# Fitting a minibinder to the helices and loops of GlcG

A phenylalanine sat on a loop at the site considered here, on the GlcG protein from Bacillariophyta, with helices and further loops completing the surface. A 93-residue minibinder lay against it, mainly through its second and third helices. All structures and effects on binding were computed, and none was tested experimentally.

Target sequence: MPASLFETTVTLTESAAQIALEAGENEASANNWPVTIAISDAGGVPLLVKRCDGSFPASYEVAVEKARTAAMFRKKTGLLEDTANVTGGSSRTALLSAPFVLMRGGVPIIIDGKCIGSVGVSGVKPDEDELVALAAANALVSMSTSKL

Starting binder: SSELEKLIEEFIRLLEELIEETGDPEERMIYKAFLGTAKFLRKLARKYPGPDYRDFLIWEFEDSLELFKEVVKDEKVAERVSRIIERVERLFQ

Structure prediction before any mutation:
């Protein structure tokens, strides 16, 4: 039986990214937290970035890097100590050759055990950034498990 | 050029020292990961040197320092990082 040389992948659509963005924005707004929210695909490439009023330009750069890091490691940027146990020493070396950020506010979007994207948030304290990022990611997780 | 930048540079030097000293590949990987974060924050501190960005960058830097303390097992290293954190906190005046 021949092995397939190619496979189809599931990617985060811009409609899903917009849903995640709005959920994060609602969480930030409810707490009066001026943030930047970045929604990225599984490769860490941004699909949507919104710098809300009151958020400094530097928060854009941080949010984007938090999203990229979370996608790259498939883990929250606040829990990356567990990535030292990622399989294969050569894969760890490859991961360390790329820039990334270890500070809270980056969260992967995991659907059925697969990372399909990520959220990065910056603009307030990192634990508050993380709450916004979780609200965004969890909106998609909730919708994927809710069926009629 | 800022005091925040100087503290970030101090943490970078600490991480570079730890990378050279460790014989444990897992520790080296962890130290390199935090070094990358510290270098990113140094770039931001240089790009945004004004006082309006200082508290924001301090929050990000302090969070990274606290995360490092959670993974480091050497108490002497943790104490050195705690002293950096104390100096960072004094930047709030």
């Amino acid at each position: 039986m021949p092995a397939s040389l190619f496979e189809t992948t599931v990617t985060l659509t811009e409609s899903a990214a917009q849903i995640a963005l709005e959920a994060g924005e609602n969480e930030a707004s409810a707490n009066n937290w001026p943030v930047t929210i970045a929604i990225s695909d599984a490769g860490g490439v941004p699909l949507l970035v919104k710098r809300c009023d009151g958020s400094f330009p530097a928060s854009y750069e941080v949010a984007v890097e938090k999203a990229r890091t979370a996608a790259m490691f498939r883990k929250k940027t606040g829990l990356l100590e567990d990535t030292a146990n990622v399989t294969g020493g050569s894969s760890r070396t490859a991961l360390l050759s790329a820039p990334f950020v270890l500070m809270r506010g980056g969260v992967p979007i995991i659907i059925d055990g697969k990372c399909i994207g990520s959220v990065g948030v910056s603009g307030v304290k990192p634990d508050e950034d993380e709450l916004v990022a979780l609200a965004a990611a969890n909106a998609l997780v909730s919708m994927s498990t809710s069926k009629l | 050029s800022s005091e925040l930048e100087k503290l970030i540079e101090e943490f970078i030097r600490l991480l570079e020292e730890l990378i050279e000293e460790t014989g444990d590949p897992e520790e080296r990987m962890i130290y390199k990961a935090f070094l990358g974060t510290a270098k990113f924050l140094r770039k931001l501190a240089r790009k945004y040197p004004g006082p309006d960005y200082r508290d924001f960058l301090i929050w990000e830097f302090e969070d990274s320092l606290e995360l490092f303390k959670e993974v480091v097992k050497d108490e002497k290293v943790a104490e050195r990082v705690s002293r950096i954190i104390e100096r960072v906190e004094r930047l709030f005046q």

In each round, a script mutated the best binder so far, called the incumbent, and the variant was compared with it.

## Around the target's Phe56 and Glu61

Round 1 made p.Lys32Glu + p.Phe56Gly. The binder's Lys32 had no lasting contact, while its own Phe56 lay against target Ala58, Ser59, Val62, Ser122 and Gly123. Put simply, the pair made the modelled binder stick more tightly, and it became the incumbent. Glu32 grazed target Leu96, and Gly56 grazed target Phe56. Binder Leu57 now reached target Phe56 and Ala58, and binder Glu60 reached target Val62. Removing the ring may have let the helix settle, though neither mutation was tried alone.

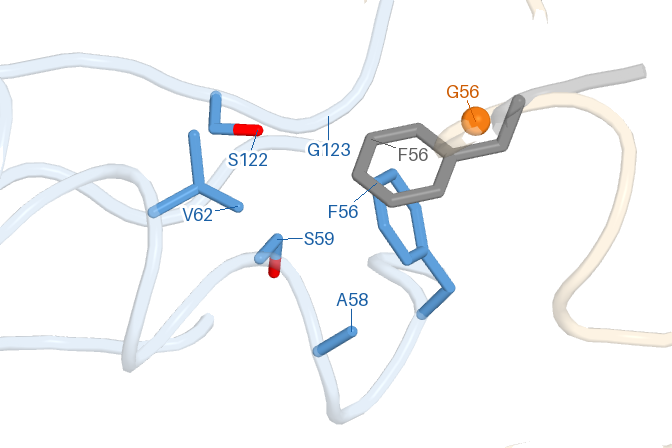
Binder p.Phe56Gly near target Phe56, Ala58, Val62 and Ser122, with the old side chain gray, the new one orange and target residues blue. Dashes in these pictures mark polar contacts in a single prediction; the text goes by what most predictions agree on, which may be fewer bonds.

Round 2 combined p.Lys43Arg + p.Asp52Tyr, at residues that only brushed target Glu61 and Phe56, respectively. Against the incumbent, the pair likely tied on binding and was not kept. Arg43 formed a salt bridge with target Glu61, and Tyr52 found no steady partner. Exposed salt bridges often add little, because water already stabilizes both charges.

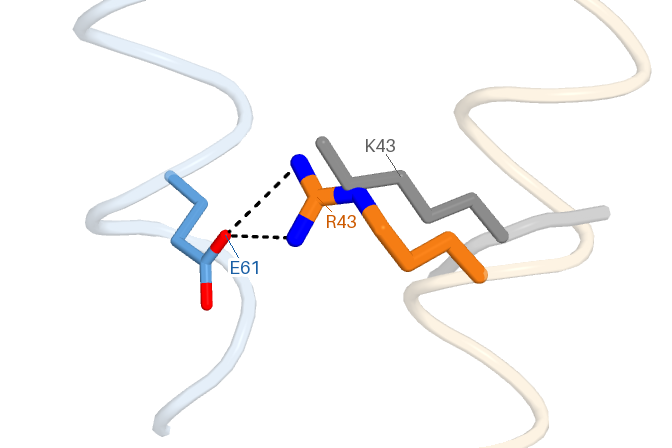
Binder p.Lys43Arg beside target Glu61.

Round 3 took p.Lys43Arg alone, again replacing the lysine that skimmed target Glu61. The mutation was predicted to leave binding about unchanged. This time Arg43 held no steady contact, suggesting that its earlier salt bridge was easily broken.

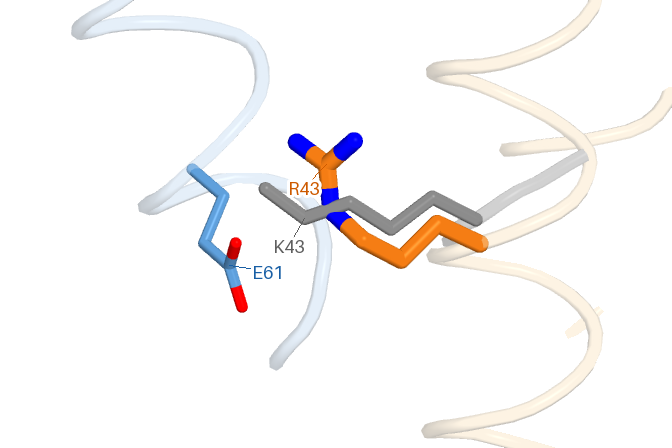
Binder p.Lys43Arg, made alone, with target Glu61.

Round 4 introduced p.Met29Phe, where the methionine rested on target Thr87. Upon this mutation, the complex was expected to form about as readily, so the incumbent stayed. The ring kept that contact and added target Phe73, Leu95 and Phe100. These hydrophobic neighbors suited it chemically, and the contacts did not explain the lack of gain.

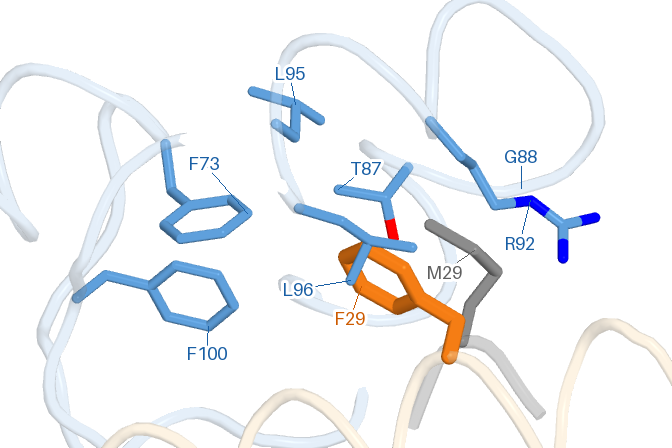
Binder p.Met29Phe among target Phe73, Thr87, Leu95 and Phe100.

Round 5 evaluated p.Tyr53Lys, replacing a ring that leaned on target Pro57. The result was modelled as about as tight a binder as the incumbent and was set aside. Lys53 made no lasting contact, so the tyrosine had probably contributed little overall.

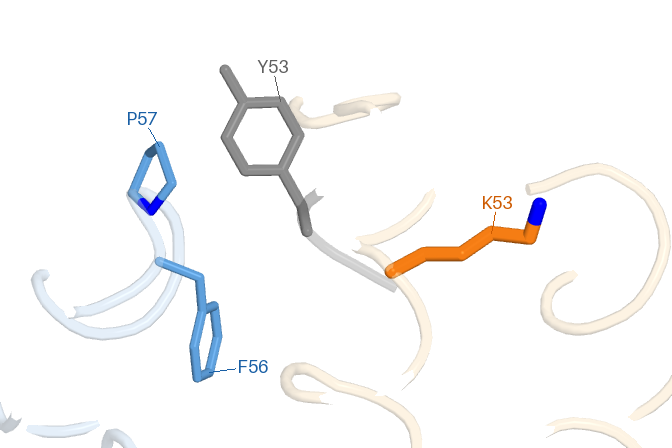
Binder p.Tyr53Lys near target Phe56 and Pro57.

## The charged patch and the surface beside it

Round 6 made p.Glu60Asn + p.Asp63Leu. Binder Glu60 formed a salt bridge with target Lys66, hydrogen-bonded to Ser122 and lay against Val62 and Met103, close to the like-charged Asp129. Binder Asp63 engaged target Arg104 through both its charge and its backbone, and touched Pro126. The pair greatly weakened predicted binding. No reliable placement of the binder emerged, so new contacts could not be read. Losing both acids plausibly removed an anchor, though their separate shares were unknown.

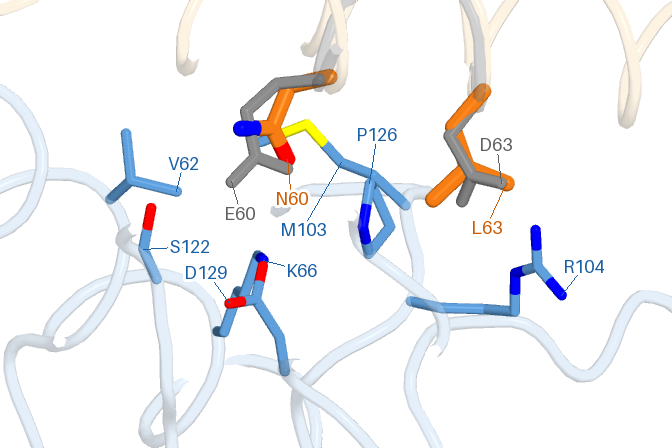
Binder p.Glu60Asn + p.Asp63Leu, laid onto the earlier design's pose, near target Lys66, Arg104, Ser122 and Asp129.

Round 7 paired p.Ile30Val + p.Phe40Tyr. Ile30 touched target Thr83, and Phe40 spread across target Glu61, Val62, Glu65, Val101 and Met103. Put simply, the pair was predicted to make the binder stick less tightly. Val30 lost its contact, while Tyr40 hydrogen-bonded to the backbone of target Glu61 but no longer packed against that residue or Val62. Reduced packing at either position could have outweighed the new bond.

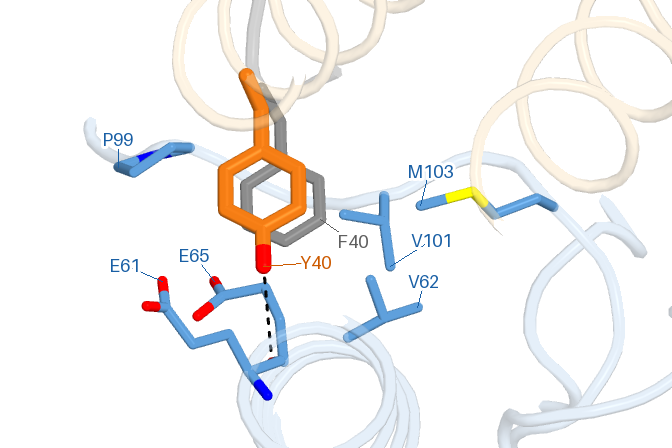
Binder p.Phe40Tyr amid target Glu61, Val62, Glu65, Val101 and Met103.

Round 8 changed only that broadly contacting ring, with p.Phe40Leu. Against the incumbent, the mutation likely lost on binding. Leu40 retained just target Glu65. Hydrophobicity alone seemed insufficient: both replacements gave up target Val62, suggesting that the phenyl ring's particular fit mattered.

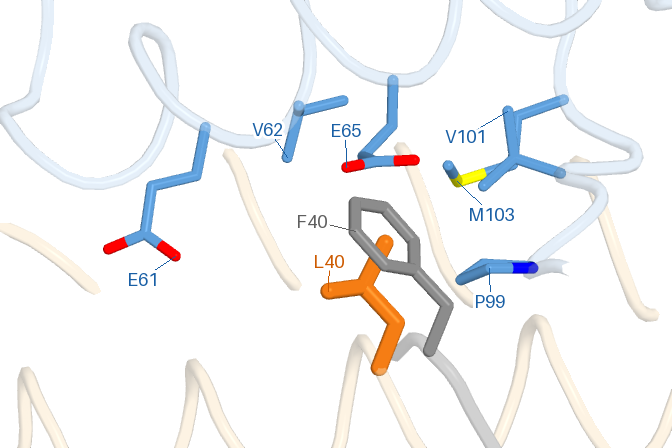
Binder p.Phe40Leu with target Val62, Glu65, Val101 and Met103.

Round 9 brought p.Glu26Phe + p.Asp63Trp. Glu26 grazed target Ala84, and Asp63 held its polar links to target Arg104. The pair was predicted to leave a far poorer binder. Phe26 settled against target Ala84, and Trp63 against Arg104 and Pro126, but the salt bridge and backbone hydrogen bond vanished. Binder Trp59 also lost target Pro126. Bulk probably could not replace the polar links, although Phe26 may have contributed to the loss.

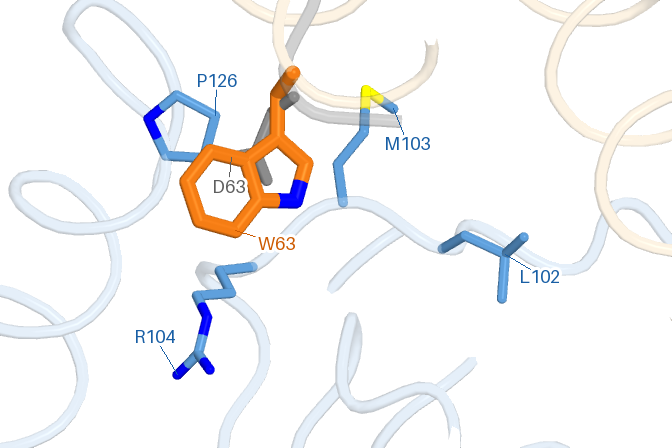
Binder p.Asp63Trp beside target Arg104 and Pro126.

Round 10 tried p.Ala33Lys + p.Glu60Asp. Ala33 sat against target Phe100, while Glu60 spanned target Lys66, Ser122, Val62 and Met103. Upon these mutations, the modelled complex formed far less readily. Lys33 lay among target Phe73, Val86, Leu95 and Leu102 and hydrogen-bonded to the Thr83 backbone. Asp60 kept its salt bridge but lost target Ser122 and Val62. A charge in greasy surroundings and a shortened acid were both plausible costs.

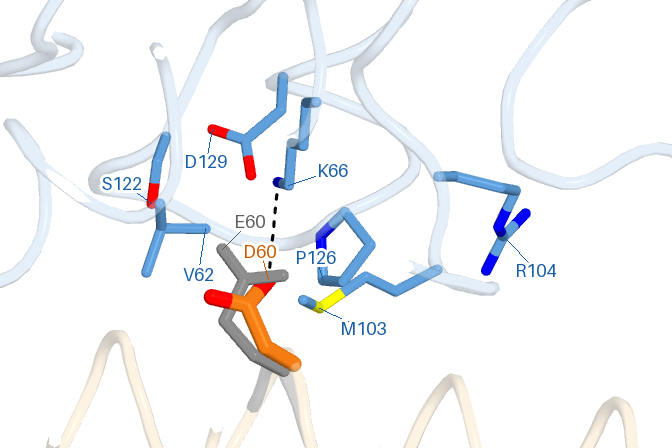
Binder p.Glu60Asp near target Val62, Lys66, Met103 and Ser122.

## The target's Ala58 and Leu102, and the surface between

Round 11 evaluated p.Phe34Ile + p.Leu57Gln. Phe34 rested on target Leu102, and Leu57 on target Phe56 and Ala58. The resulting binder was predicted to be much looser than the incumbent. Ile34 only skimmed target Leu80 and Leu102, and Gln57 scarcely reached Ala58. Both mutations thinned hydrophobic packing, so either or both could have been responsible.

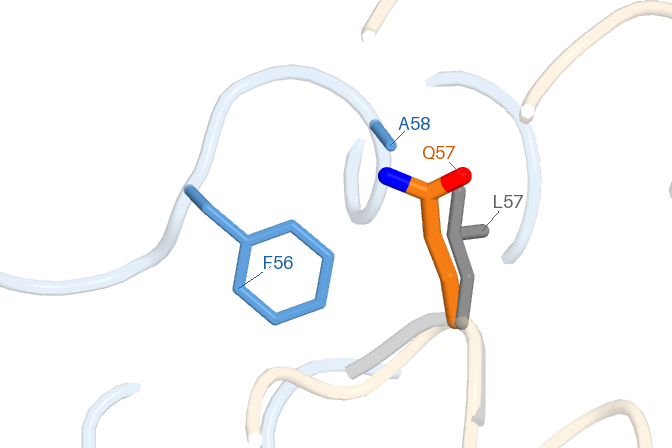
Binder p.Leu57Gln next to target Phe56 and Ala58.

Round 12 made p.Tyr53Asn, at the tyrosine that leaned on target Pro57. The mutation strengthened predicted binding and was carried into a new incumbent. Asn53 nestled against target Phe56, Pro57 and Ala58 and hydrogen-bonded to the Ala58 backbone. Binder Tyr48 also gained packing with target Glu61, though binder Leu57 lost target Phe56. Since lysine had merely tied, the gain probably came from a short amide fitting this backbone rather than from removal of the ring.

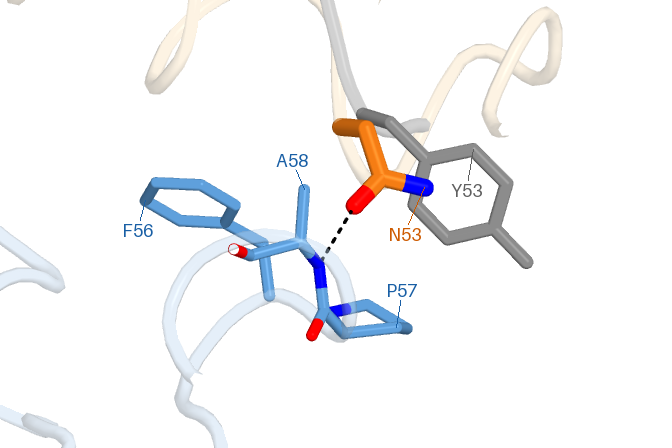
Binder p.Tyr53Asn with target Phe56, Pro57 and Ala58.

Round 13 combined p.Ile30Leu + p.Asp52Glu. Ile30 lay against target Thr83, and Asp52 brushed target Phe56 and Pro57. Put simply, the modelled binder stuck about as before, and the pair was dropped. Leu30 grazed target Thr83 and Thr87, while Glu52 rested on Pro57. The two changes may have been minor, or may have offset each other.

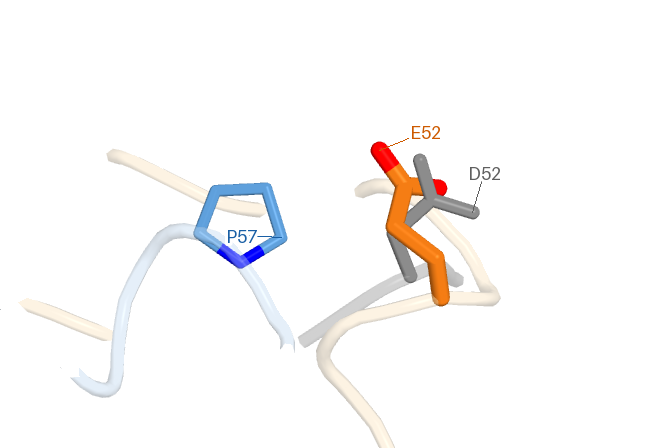
Binder p.Asp52Glu, from the paired variant, beside target Pro57.

Round 14 reversed a charge with p.Glu60Arg, at the glutamate that sat between target Lys66 and Asp129 and bonded to Ser122. Against the incumbent, the mutation likely lost on binding. Arg60 gained a salt bridge with target Asp129 and a hydrogen bond to the Val124 backbone, and it kept Ser122. However, it lost target Val62 and placed positive charge near Lys66. Pairing with the lysine apparently mattered more than relieving repulsion from the aspartate.

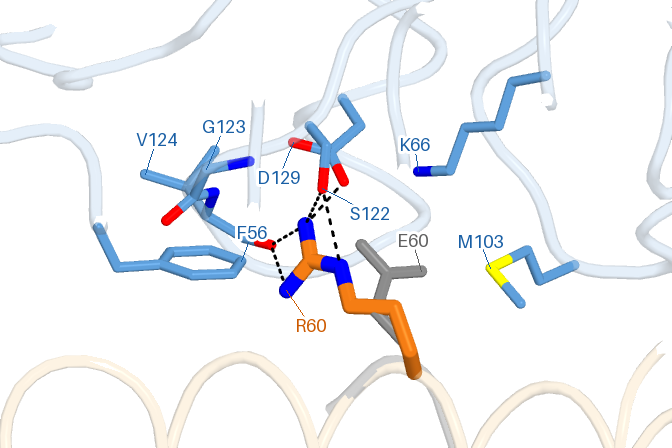
Binder p.Glu60Arg among target Lys66, Ser122, Val124 and Asp129.

Round 15 isolated p.Asp52Glu, at the aspartate that lightly touched target Phe56 and Pro57. It was predicted to leave binding essentially unchanged and was not kept. Glu52 again lay against target Pro57. With tyrosine also tolerated in an earlier pair, this position appeared to bear little load.

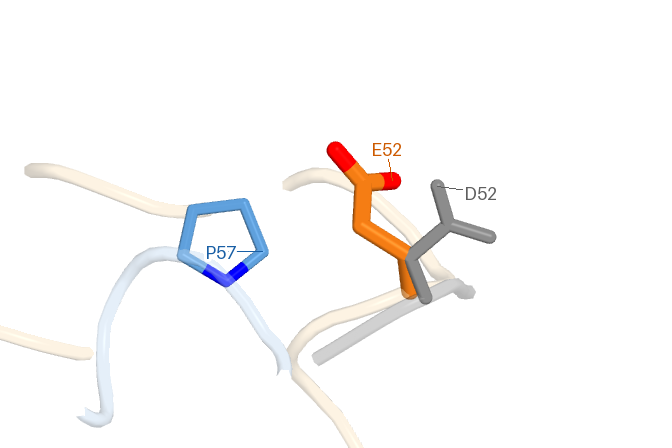
Binder p.Asp52Glu, made alone, near target Pro57.

## Around the target's Lys66, Phe100 and Arg104

Round 16 made p.Gly56Ala + p.Glu60Lys. Gly56 grazed target Phe56, and Glu60 held target Lys66 and Ser122. Upon these mutations, the complex was expected to form much less readily. Lys60 paired with target Asp129 and bonded to the Val124 backbone, but it faced Lys66 and lost Ser122. Ala56 pressed against target Phe56, while binder Asn53 lost target Phe56 and Pro57. Charge repulsion probably hurt again, and the added methyl group may have displaced the asparagine.

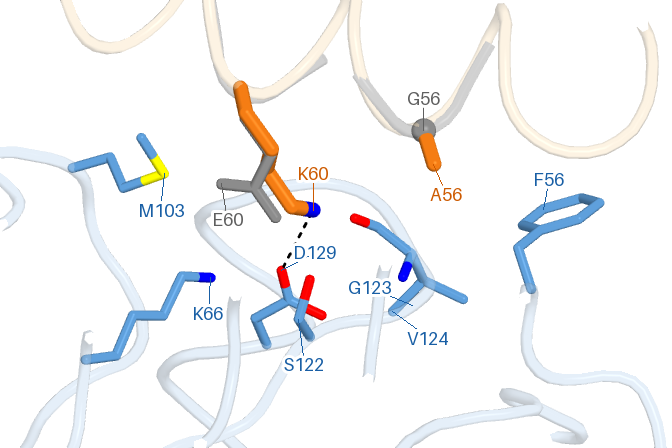
Binder p.Gly56Ala + p.Glu60Lys near target Phe56, Lys66, Ser122 and Asp129.

Round 17 evaluated p.Gly36Asn + p.Asp63Glu. Gly36 skimmed target Phe100, and Asp63 gripped target Arg104. The variant was computed to be a looser binder than the incumbent. Asn36 hydrogen-bonded to the backbone of target Phe100, and Glu63 preserved both polar links to Arg104. Yet binder Thr37 lost its packing against target Leu102, and binder Ser64 lost its bond to that residue's backbone. Either larger side chain might have nudged the helices out of position.

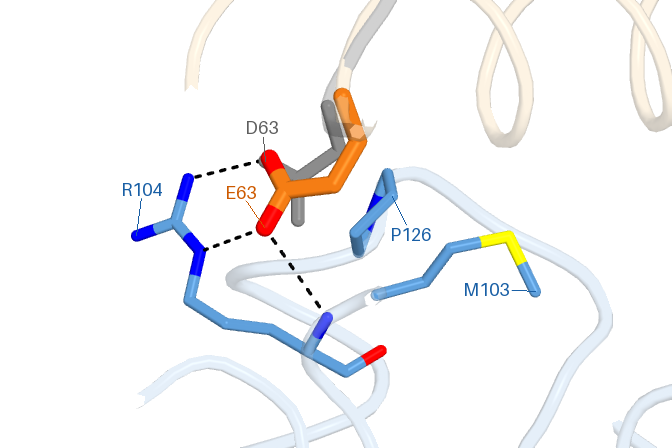
Binder p.Asp63Glu with target Met103, Arg104 and Pro126.

Round 18 introduced p.Ala33Phe + p.Phe34Asn, at residues resting on target Phe100 and Leu102, respectively. The pair sharply weakened predicted binding. The binder shifted, with Phe33 against target Glu81, Ala84, Asn85 and Leu102, and Asn34 hydrogen-bonded to Asn85. Binder Met29 lost target Val86 and Leu95. Crowding at position 33 or lost aromatic packing at 34 could have driven the move.

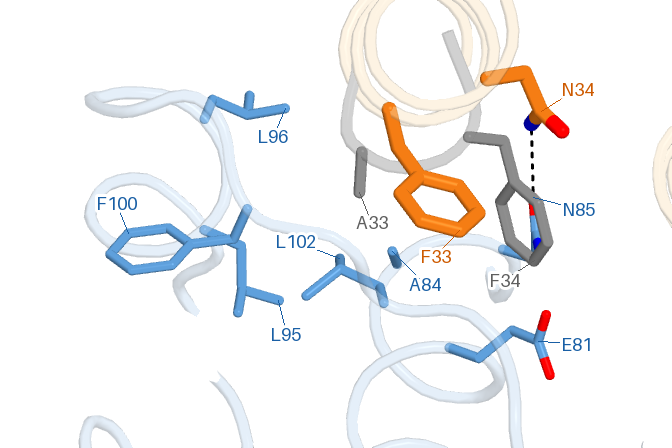
Binder p.Ala33Phe + p.Phe34Asn near target Ala84, Asn85, Phe100 and Leu102.

## The whole interface

The best design was the round 12 incumbent, carrying p.Lys32Glu + p.Tyr53Asn + p.Phe56Gly. It was predicted to bind far better than the starting design, with a confidently modelled interface.

Final binder: SSELEKLIEEFIRLLEELIEETGDPEERMIYEAFLGTAKFLRKLARKYPGPDNRDGLIWEFEDSLELFKEVVKDEKVAERVSRIIERVERLFQ

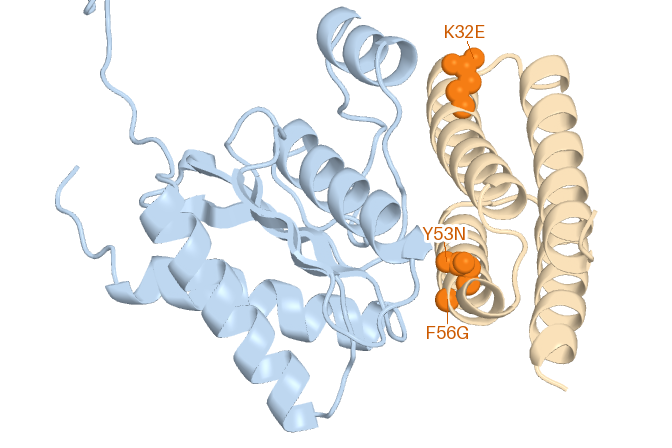
The final complex, with the target pale blue, the binder pale orange and side chains that differ from the start as orange spheres.

On the binder's third helix, the predictions favored Glu60, long enough to reach both target Lys66 and Ser122, and Asp63 against target Arg104. They also favored a compact Asn53 bonding to the backbone of target Ala58. Gly56 and a hydrophobic Leu57 accompanied it, though their support came only from paired mutations.

On the second helix, the models preferred Phe40 across target Val62 and Val101. Paired mutations also pointed to a small Ala33 against target Phe100 and an aromatic Phe34 against target Leu102. Binder positions 29, 43 and 52 tolerated the changes tried without predicted gain.

The predictions argued against positive charge at binder position 60 and a smaller side chain at 40 and, less directly, against shortening 60, enlarging 33 or replacing the aspartate at 63. New contacts were best not bought at the expense of those already holding the helices in place.